Side-chain swaps in a minibinder against Haloferax dihydroneopterin aldolase

The target is dihydroneopterin aldolase from Haloferax, and the sequence used here may be one domain of it.

Target sequence: MVTDPQTACFEAGIKFGTLYHQFAGTPVSPESARSLERAMEESIENQPYCESVSVDILGDALEAELADSTADYTELTGRFMEVEMRIGYEGVTVKTRMEMEDGYPLMKLVSVE

The site runs along a helix near the target's N-terminus and extends onto a strand near its C-terminus. A 65-residue minibinder meets it with a helix and nearby strands.

Starting binder sequence: SLAGFKLKGFTAKGSIFTVDFQARGRDFRFDFYDPNAEKYSEEEKIIKLIQYSTQIYFRLKRLLQ

A model of the two together, with the target as the first chain:
């Protein structure tokens, strides 16, 4: 038997997996970062149960990566971004934040209310 | 949910978490190994569910290709 908190958390994880799969590997530069953030947020924010999503592509991390490169762009991976989500399901609110762990993007639980 | 995923079950037995879910009208079951599966508190199990759920989309999409 599943509970409403379990369903809300499942929704958060699925939505993050969808977001990451759709956008990881996309070419990104400090100049394109703001518009890419907005595209990522728009891809998820109108889906059922999504109350909010925030994507922050880390410009300083991108600049550091490009400092030793002949390219002026790199591929978006989790080390260049921070993602936060708030999911609401049947009165349960789940807040999550992405963190890279051992090279894999993991959603960390901030709260379940 | 429409065209989405629906959680049907989440259990821990031995060293295995099992996630049962429906996608596109079909039932699926994925197992995840964790030597501490039965030792986690309910709050800790919820954290594992979030983490496993992020992997389900990738694994399912790869499986159906």
């Amino acid at each position: 038997m599943v509970t409403d908190p379990q369903t809300a958390c499942f929704e958060a994880g699925i939505k993050f997996g969808t977001l990451y799969h759709q956008f990881a590997g996309t070419p990104v530069s400090p100049e394109s970062a703001r518009s890419l953030e907005r595209a990522m947020e728009e891809s998820i924010e109108n889906q059922p149960y999504c109350e909010s999503v925030s994507v922050d592509i880390l410009g300083d991390a991108l600049e550091a990566e490009l400092a030793d490169s002949t390219a002026d762009y790199t591929e978006l991976t989790g080390r260049f971004m921070e993602v936060e989500m708030r999911i609401g399901y049947e009165g349960v609110t789940v807040k999550t934040r992405m963190e890279m762990e051992d090279g894999y993007p993991l959603m960390k639980l901030v709260s379940v209310e | 949910s429409l065209a989405g995923f629906k959680l049907k079950g989440f259990t821990a037995k031995g060293s295995i978490f099992t996630v049962d879910f429906q996608a596109r009208g079909r039932d699926f079951r994925f197992d995840f190994y964790d030597p501490n599966a039965e030792k986690y508190s309910e709050e800790e199990k919820i954290i594992k569910l979030i983490q496993y759920s992020t992997q389900i989309y990738f694994r399912l999409k790869r499986l159906l290709q």

All structures here are modelled, and every effect on binding comes from a calculation rather than a measurement. Each step makes one swap in the binder and is compared with the running best, initially the starting design.

Step 1. Swapping Thr54 to His, in the binder's helix, is predicted to diminish binding. Threonine sits against target Gly13 and Phe16, whereas histidine lies against Phe16 and Gly17. A rigid, polar ring probably fits poorly so close to the target helix, and threonine stays.

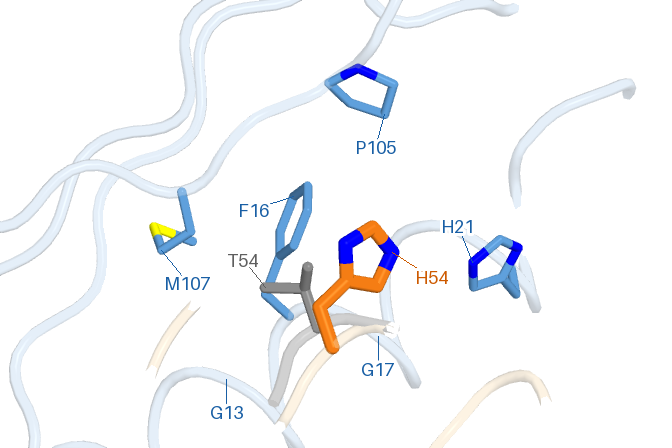
Thr54 to His near target Gly13, Phe16 and Gly17, with the old side chain gray, the new one orange and target residues blue. The close-ups each come from a single predicted structure, whose polar contacts are dashed; the text counts only contacts that most of the models share.

Step 2. Changing Lys6 to Leu, in the binder's first strand, leaves predicted binding unchanged. Lysine only grazes target Phe10, and leucine merely brushes Thr7, Phe10, Glu11 and Tyr89. The position seems too peripheral for added hydrophobicity to pay, so the swap is dropped.

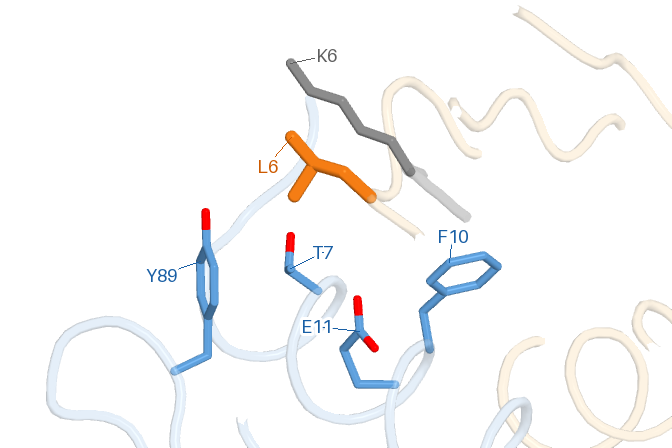
Lys6 to Leu, with target Thr7, Phe10, Glu11 and Tyr89.

Step 3. With Phe5 to Asn, on the same strand, predicted affinity is lower. The ring rests on target Phe10 and Ile14, while asparagine loses Ile14 and only skims Phe10 and Glu11. A small amide likely leaves this hydrophobic patch poorly covered. Phenylalanine is retained.

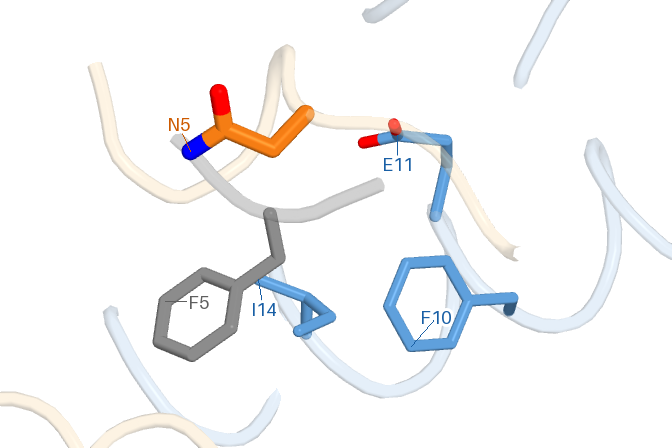
Phe5 to Asn, with target Phe10, Glu11 and Ile14.

Step 4. The Leu7 to Thr variant is predicted to bind far more weakly and is set aside. From the first strand, leucine contacts target Val2, Gln6 and Phe10; threonine keeps Val2 and Phe10 but trades Gln6 for Thr7. That modest shift hardly explains so large a loss, though the shorter, more polar side chain may bury much less nonpolar surface.

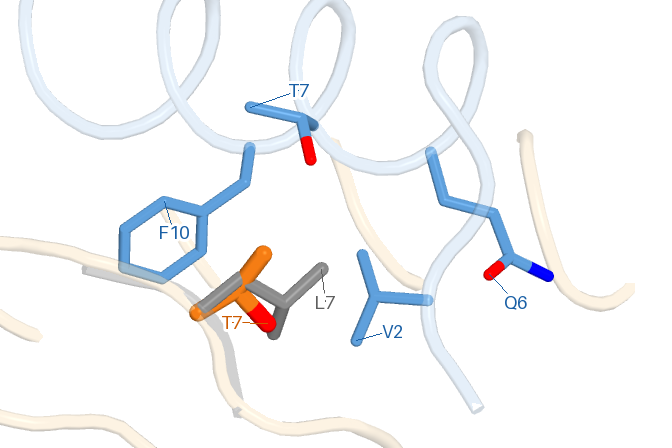
Leu7 to Thr, with target Val2, Gln6, Thr7 and Phe10.

Step 5. Swapping Lys61 to Ala, late in the binder's helix, is predicted to boost binding. Both residues touch target His21, but binder Ser53 and Tyr57 now reach target Ile14, while binder Ile46 loses target Gln6. Removing a long, charged side chain may let the helices settle together more snugly. This variant becomes the running best.

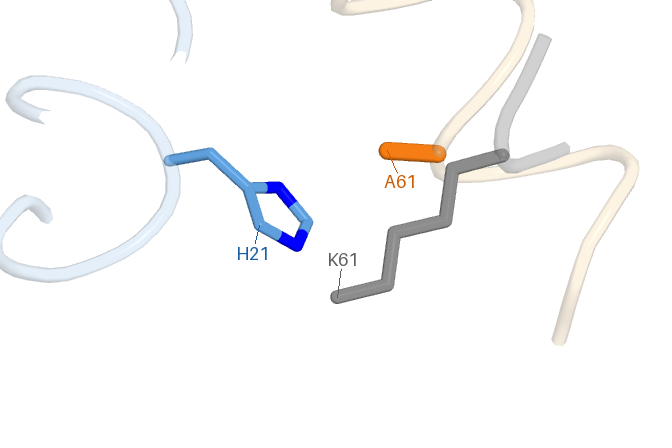
Lys61 to Ala, with target His21.

Step 6. Ile46 to Leu, early in that helix, comes out ahead in the prediction. Isoleucine contacts only target Cys9, whereas leucine also reaches Pro5 and Gln6. Elsewhere, binder Glu43 meets target Leu109, and binder Gln51 gains a hydrogen bond to the backbone of target Met107. Leucine branches farther from the backbone, which probably suits both the binder's helix and this surface. Leu46 joins Ala61 in the running best.

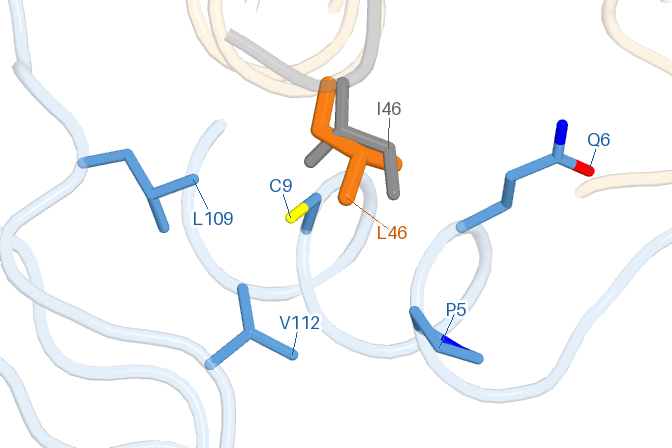
Ile46 to Leu, with target Pro5, Gln6, Cys9 and Leu109.

Step 7. Predicted binding is unchanged by Leu2 to Gln, in a binder loop. Leucine leans on target Gln47; glutamine instead lies against Ile14 and uses its backbone to hydrogen-bond with Glu11. The old and new contacts appear to be of similar worth, and leucine stays.

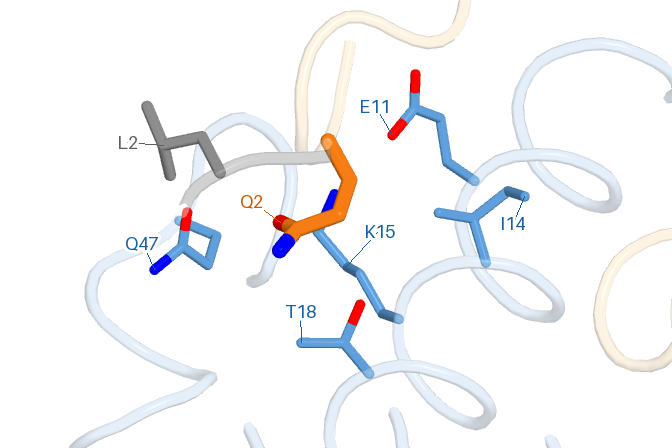
Leu2 to Gln, with the old binder laid onto the new pose, near target Glu11, Ile14 and Gln47.

Step 8. Phe58 to Tyr, in the binder's helix, comes out level in the prediction. Either ring contacts target Gly17 and His21, but tyrosine gives up Tyr20. The added hydroxyl seems to offer no net benefit and is not carried forward.

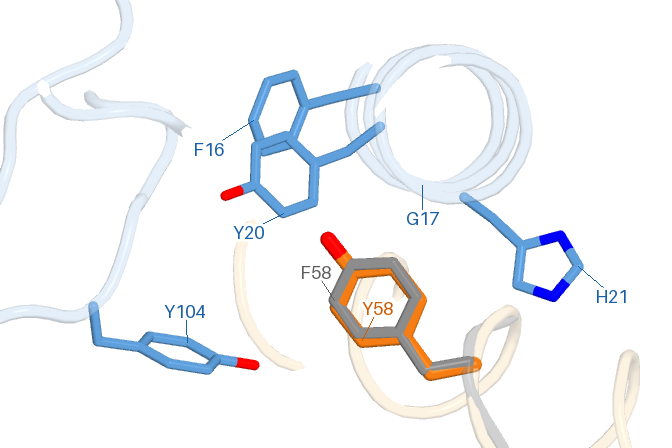
Phe58 to Tyr, with target Gly17, Tyr20 and His21.

Step 9. Swapping Phe5 to Met leaves predicted affinity about the same, so phenylalanine remains. Methionine covers target Phe10 and Ile14, as the ring does. Set beside the asparagine result, this suggests that the patch needs hydrophobic cover, which need not be aromatic.

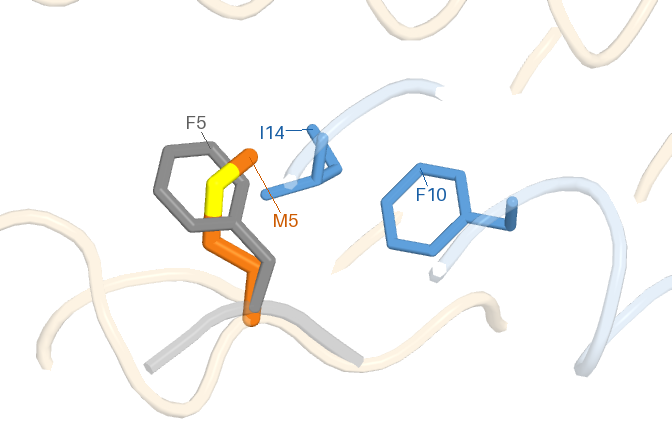
Phe5 to Met, with target Phe10 and Ile14.

Step 10. The Phe5 to Ile variant is predicted to bind about as tightly as the running best, which stands. Isoleucine preserves the contacts with target Phe10 and Ile14. Binder Ser53 gains a hydrogen bond to the backbone of target Phe10, while binder Phe21 loses touch with that residue, changes that may offset each other.

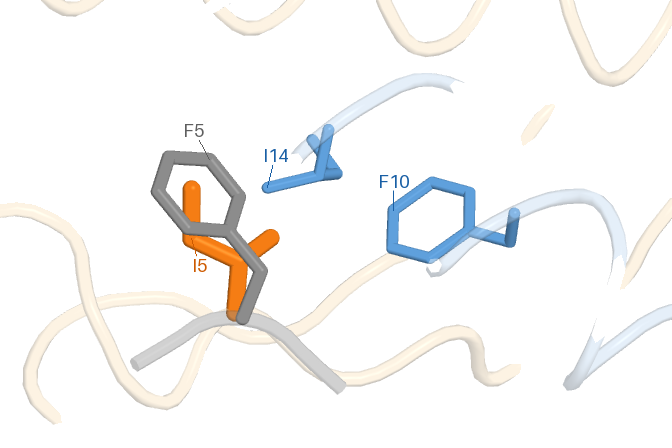
Phe5 to Ile, with target Phe10 and Ile14.

Step 11. Ser53 to Ala, midway along the binder's helix, makes no appreciable difference to predicted binding. Both side chains nestle against target Phe10, Gly13 and Ile14. Glycine lets a neighbouring helix approach closely, so smallness probably matters more here than the hydroxyl. Serine is kept.

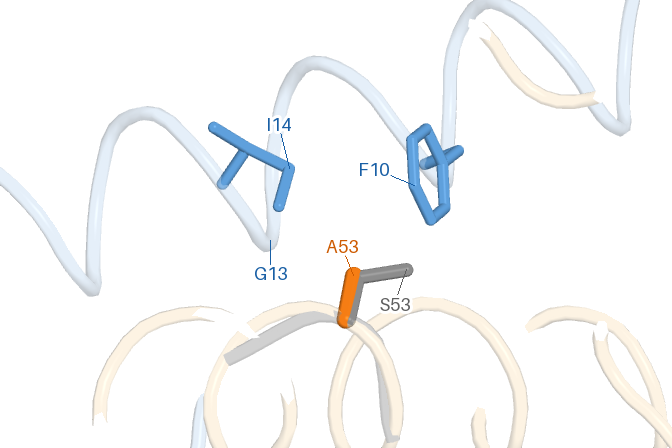
Ser53 to Ala, with target Phe10, Gly13 and Ile14.

Step 12. Predicted affinity holds steady with Ile50 to Val, also in the helix. Like isoleucine, valine bridges target Cys9, Met107 and Leu109. Binder Phe58 picks up target Tyr104, while binder Glu43, Leu49 and Gln51 lose target Leu109, Phe10 and Leu106, respectively. A slightly smaller hydrophobic residue seems adequate, but it is not adopted.

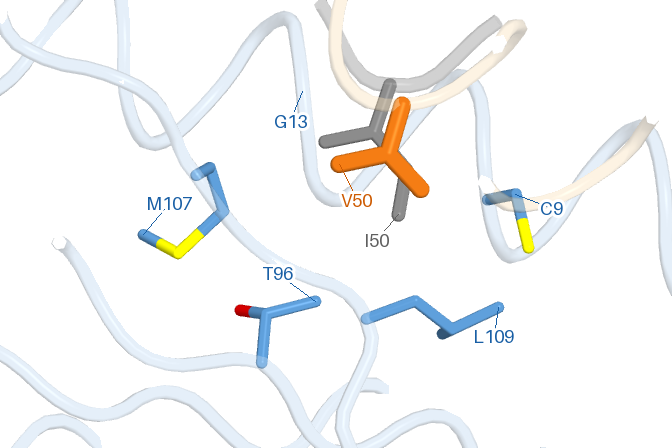
Ile50 to Val, with target Cys9, Met107 and Leu109.

Step 13. Changing the binder's own Phe10 to Ile, in its first strand, leaves predicted binding where it was. Either residue contacts target Gln6, so the ring appears dispensable, although it stays. The contacts that binder Glu43 and Gln51 gained in step 6 disappear, suggesting that they contribute little.

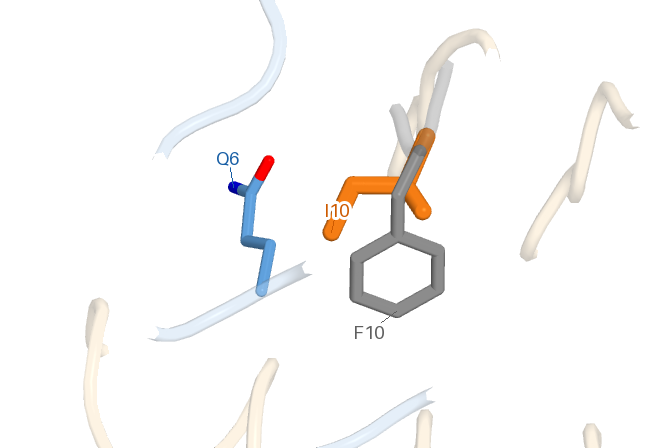
Binder Phe10 to Ile, with target Gln6.

Step 14. Lys8 to Glu, on the same strand, ties with the running best in the prediction. Each makes only glancing contact with target Val2, which probably explains why reversing the charge matters so little. Lysine remains.

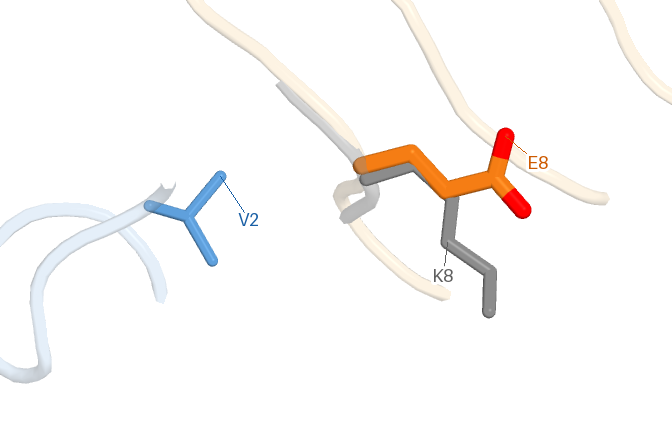
Lys8 to Glu, with target Val2.

Step 15. With Thr54 to Leu, predicted binding is unchanged, and threonine stays. Leucine forfeits threonine's hydrogen bond to the backbone of target Gly13, keeps Phe16 and adds Met107. Among other shifts, binder Ser53 and Tyr57 gain hydrogen bonds to the target's Phe10 backbone and His21, respectively, while binder Ala61 loses His21. These changes may balance out. Since leucine is tolerated, histidine's difficulty in step 1 is more likely shape or polarity than size alone.

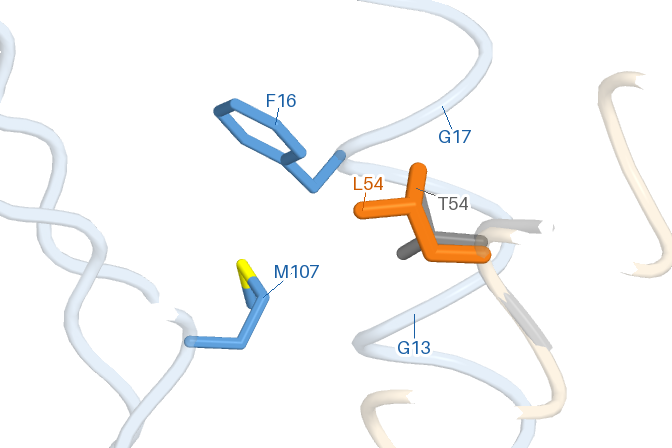
Thr54 to Leu, with target Gly13, Phe16 and Met107.

Step 16. Phe5 to Leu neither raises nor lowers predicted affinity and is not kept. Leucine takes over the ring's contacts with target Phe10 and Ile14. As with methionine and isoleucine, a sizeable nonpolar side chain appears sufficient.

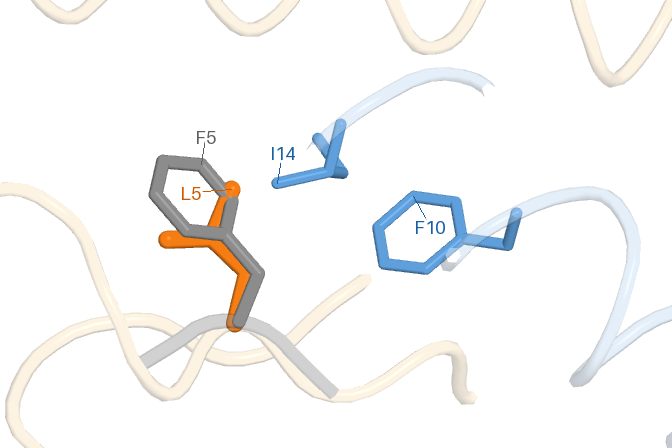
Phe5 to Leu, with target Phe10 and Ile14.

Step 17. Leu49 to Asp, in the binder's helix, comes out far behind in the prediction. Leucine lies against target Gln6 and Phe10; aspartate contacts Cys9 and Phe10 and hydrogen-bonds to the latter's backbone. The cost of burying a carboxylate and losing hydrophobic bulk probably far outweighs that bond. Leucine is retained.

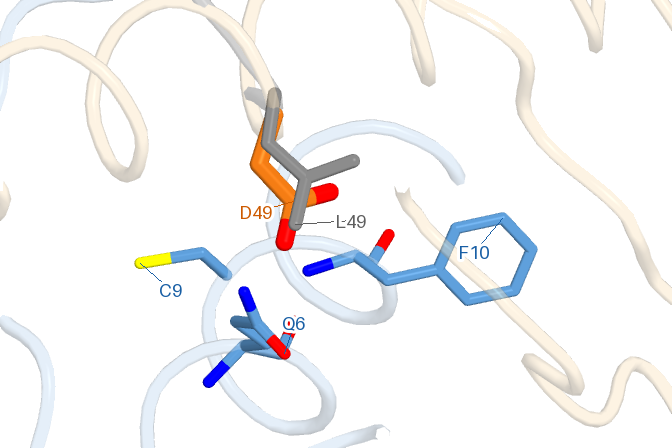
Leu49 to Asp, with target Gln6, Cys9 and Phe10.

Step 18. Swapping Ser15 to Gly, in a binder loop, has no clear effect on predicted binding. Neither residue makes lasting contact with the target, and any extra flexibility seems unimportant there. The running best stands.

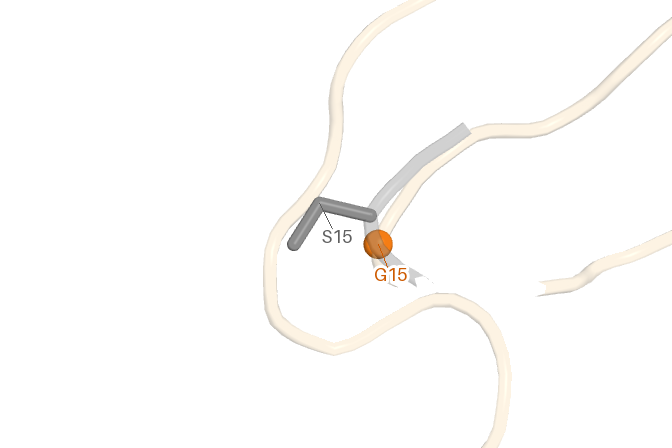
Ser15 to Gly, with no target residue close enough to draw.

The best design overall carries Lys61 to Ala and Ile46 to Leu. It is predicted to bind far more tightly than the starting design, and its interface is modelled with confidence.

Final binder sequence: SLAGFKLKGFTAKGSIFTVDFQARGRDFRFDFYDPNAEKYSEEEKLIKLIQYSTQIYFRLARLLQ

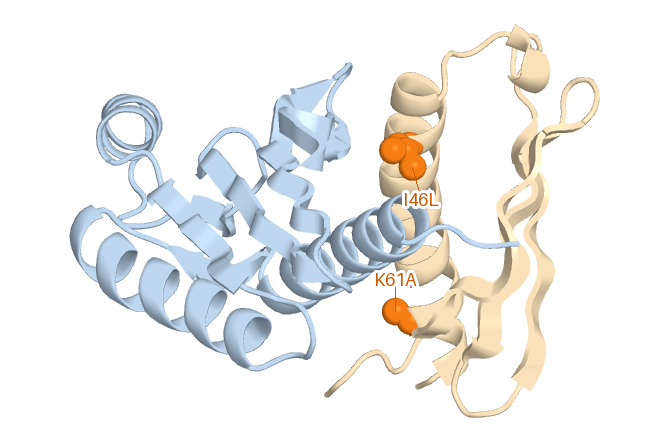
The final complex, with the target pale blue, the binder pale orange and side chains that differ from the start as orange spheres.

Against this target, the predictions favor hydrophobic cover along the N-terminal helix, especially around target Gln6, Phe10 and Ile14. Binder Leu7 and Leu49 supply it, as does position 5, where Phe, Met, Ile and Leu serve about equally. Leucine is preferred over isoleucine at binder position 46, while either Ile or Val at 50 spans the target's helix and strand.

Farther along the binder's helix, the predictions accept a small Ser or Ala at 53, Thr or Leu at 54, and Phe or Tyr at 58. Binder Tyr57 lies along the target from Ile14 to His21, and alanine is favored over lysine at binder position 61.

The swaps to avoid, by these predictions, put short polar or charged side chains at binder positions 5, 7 and 49, or histidine at 54. Those tried at the outlying positions 2, 6, 8 and 15 offer no predicted gain, and a new hydrogen bond alone is no assurance of one.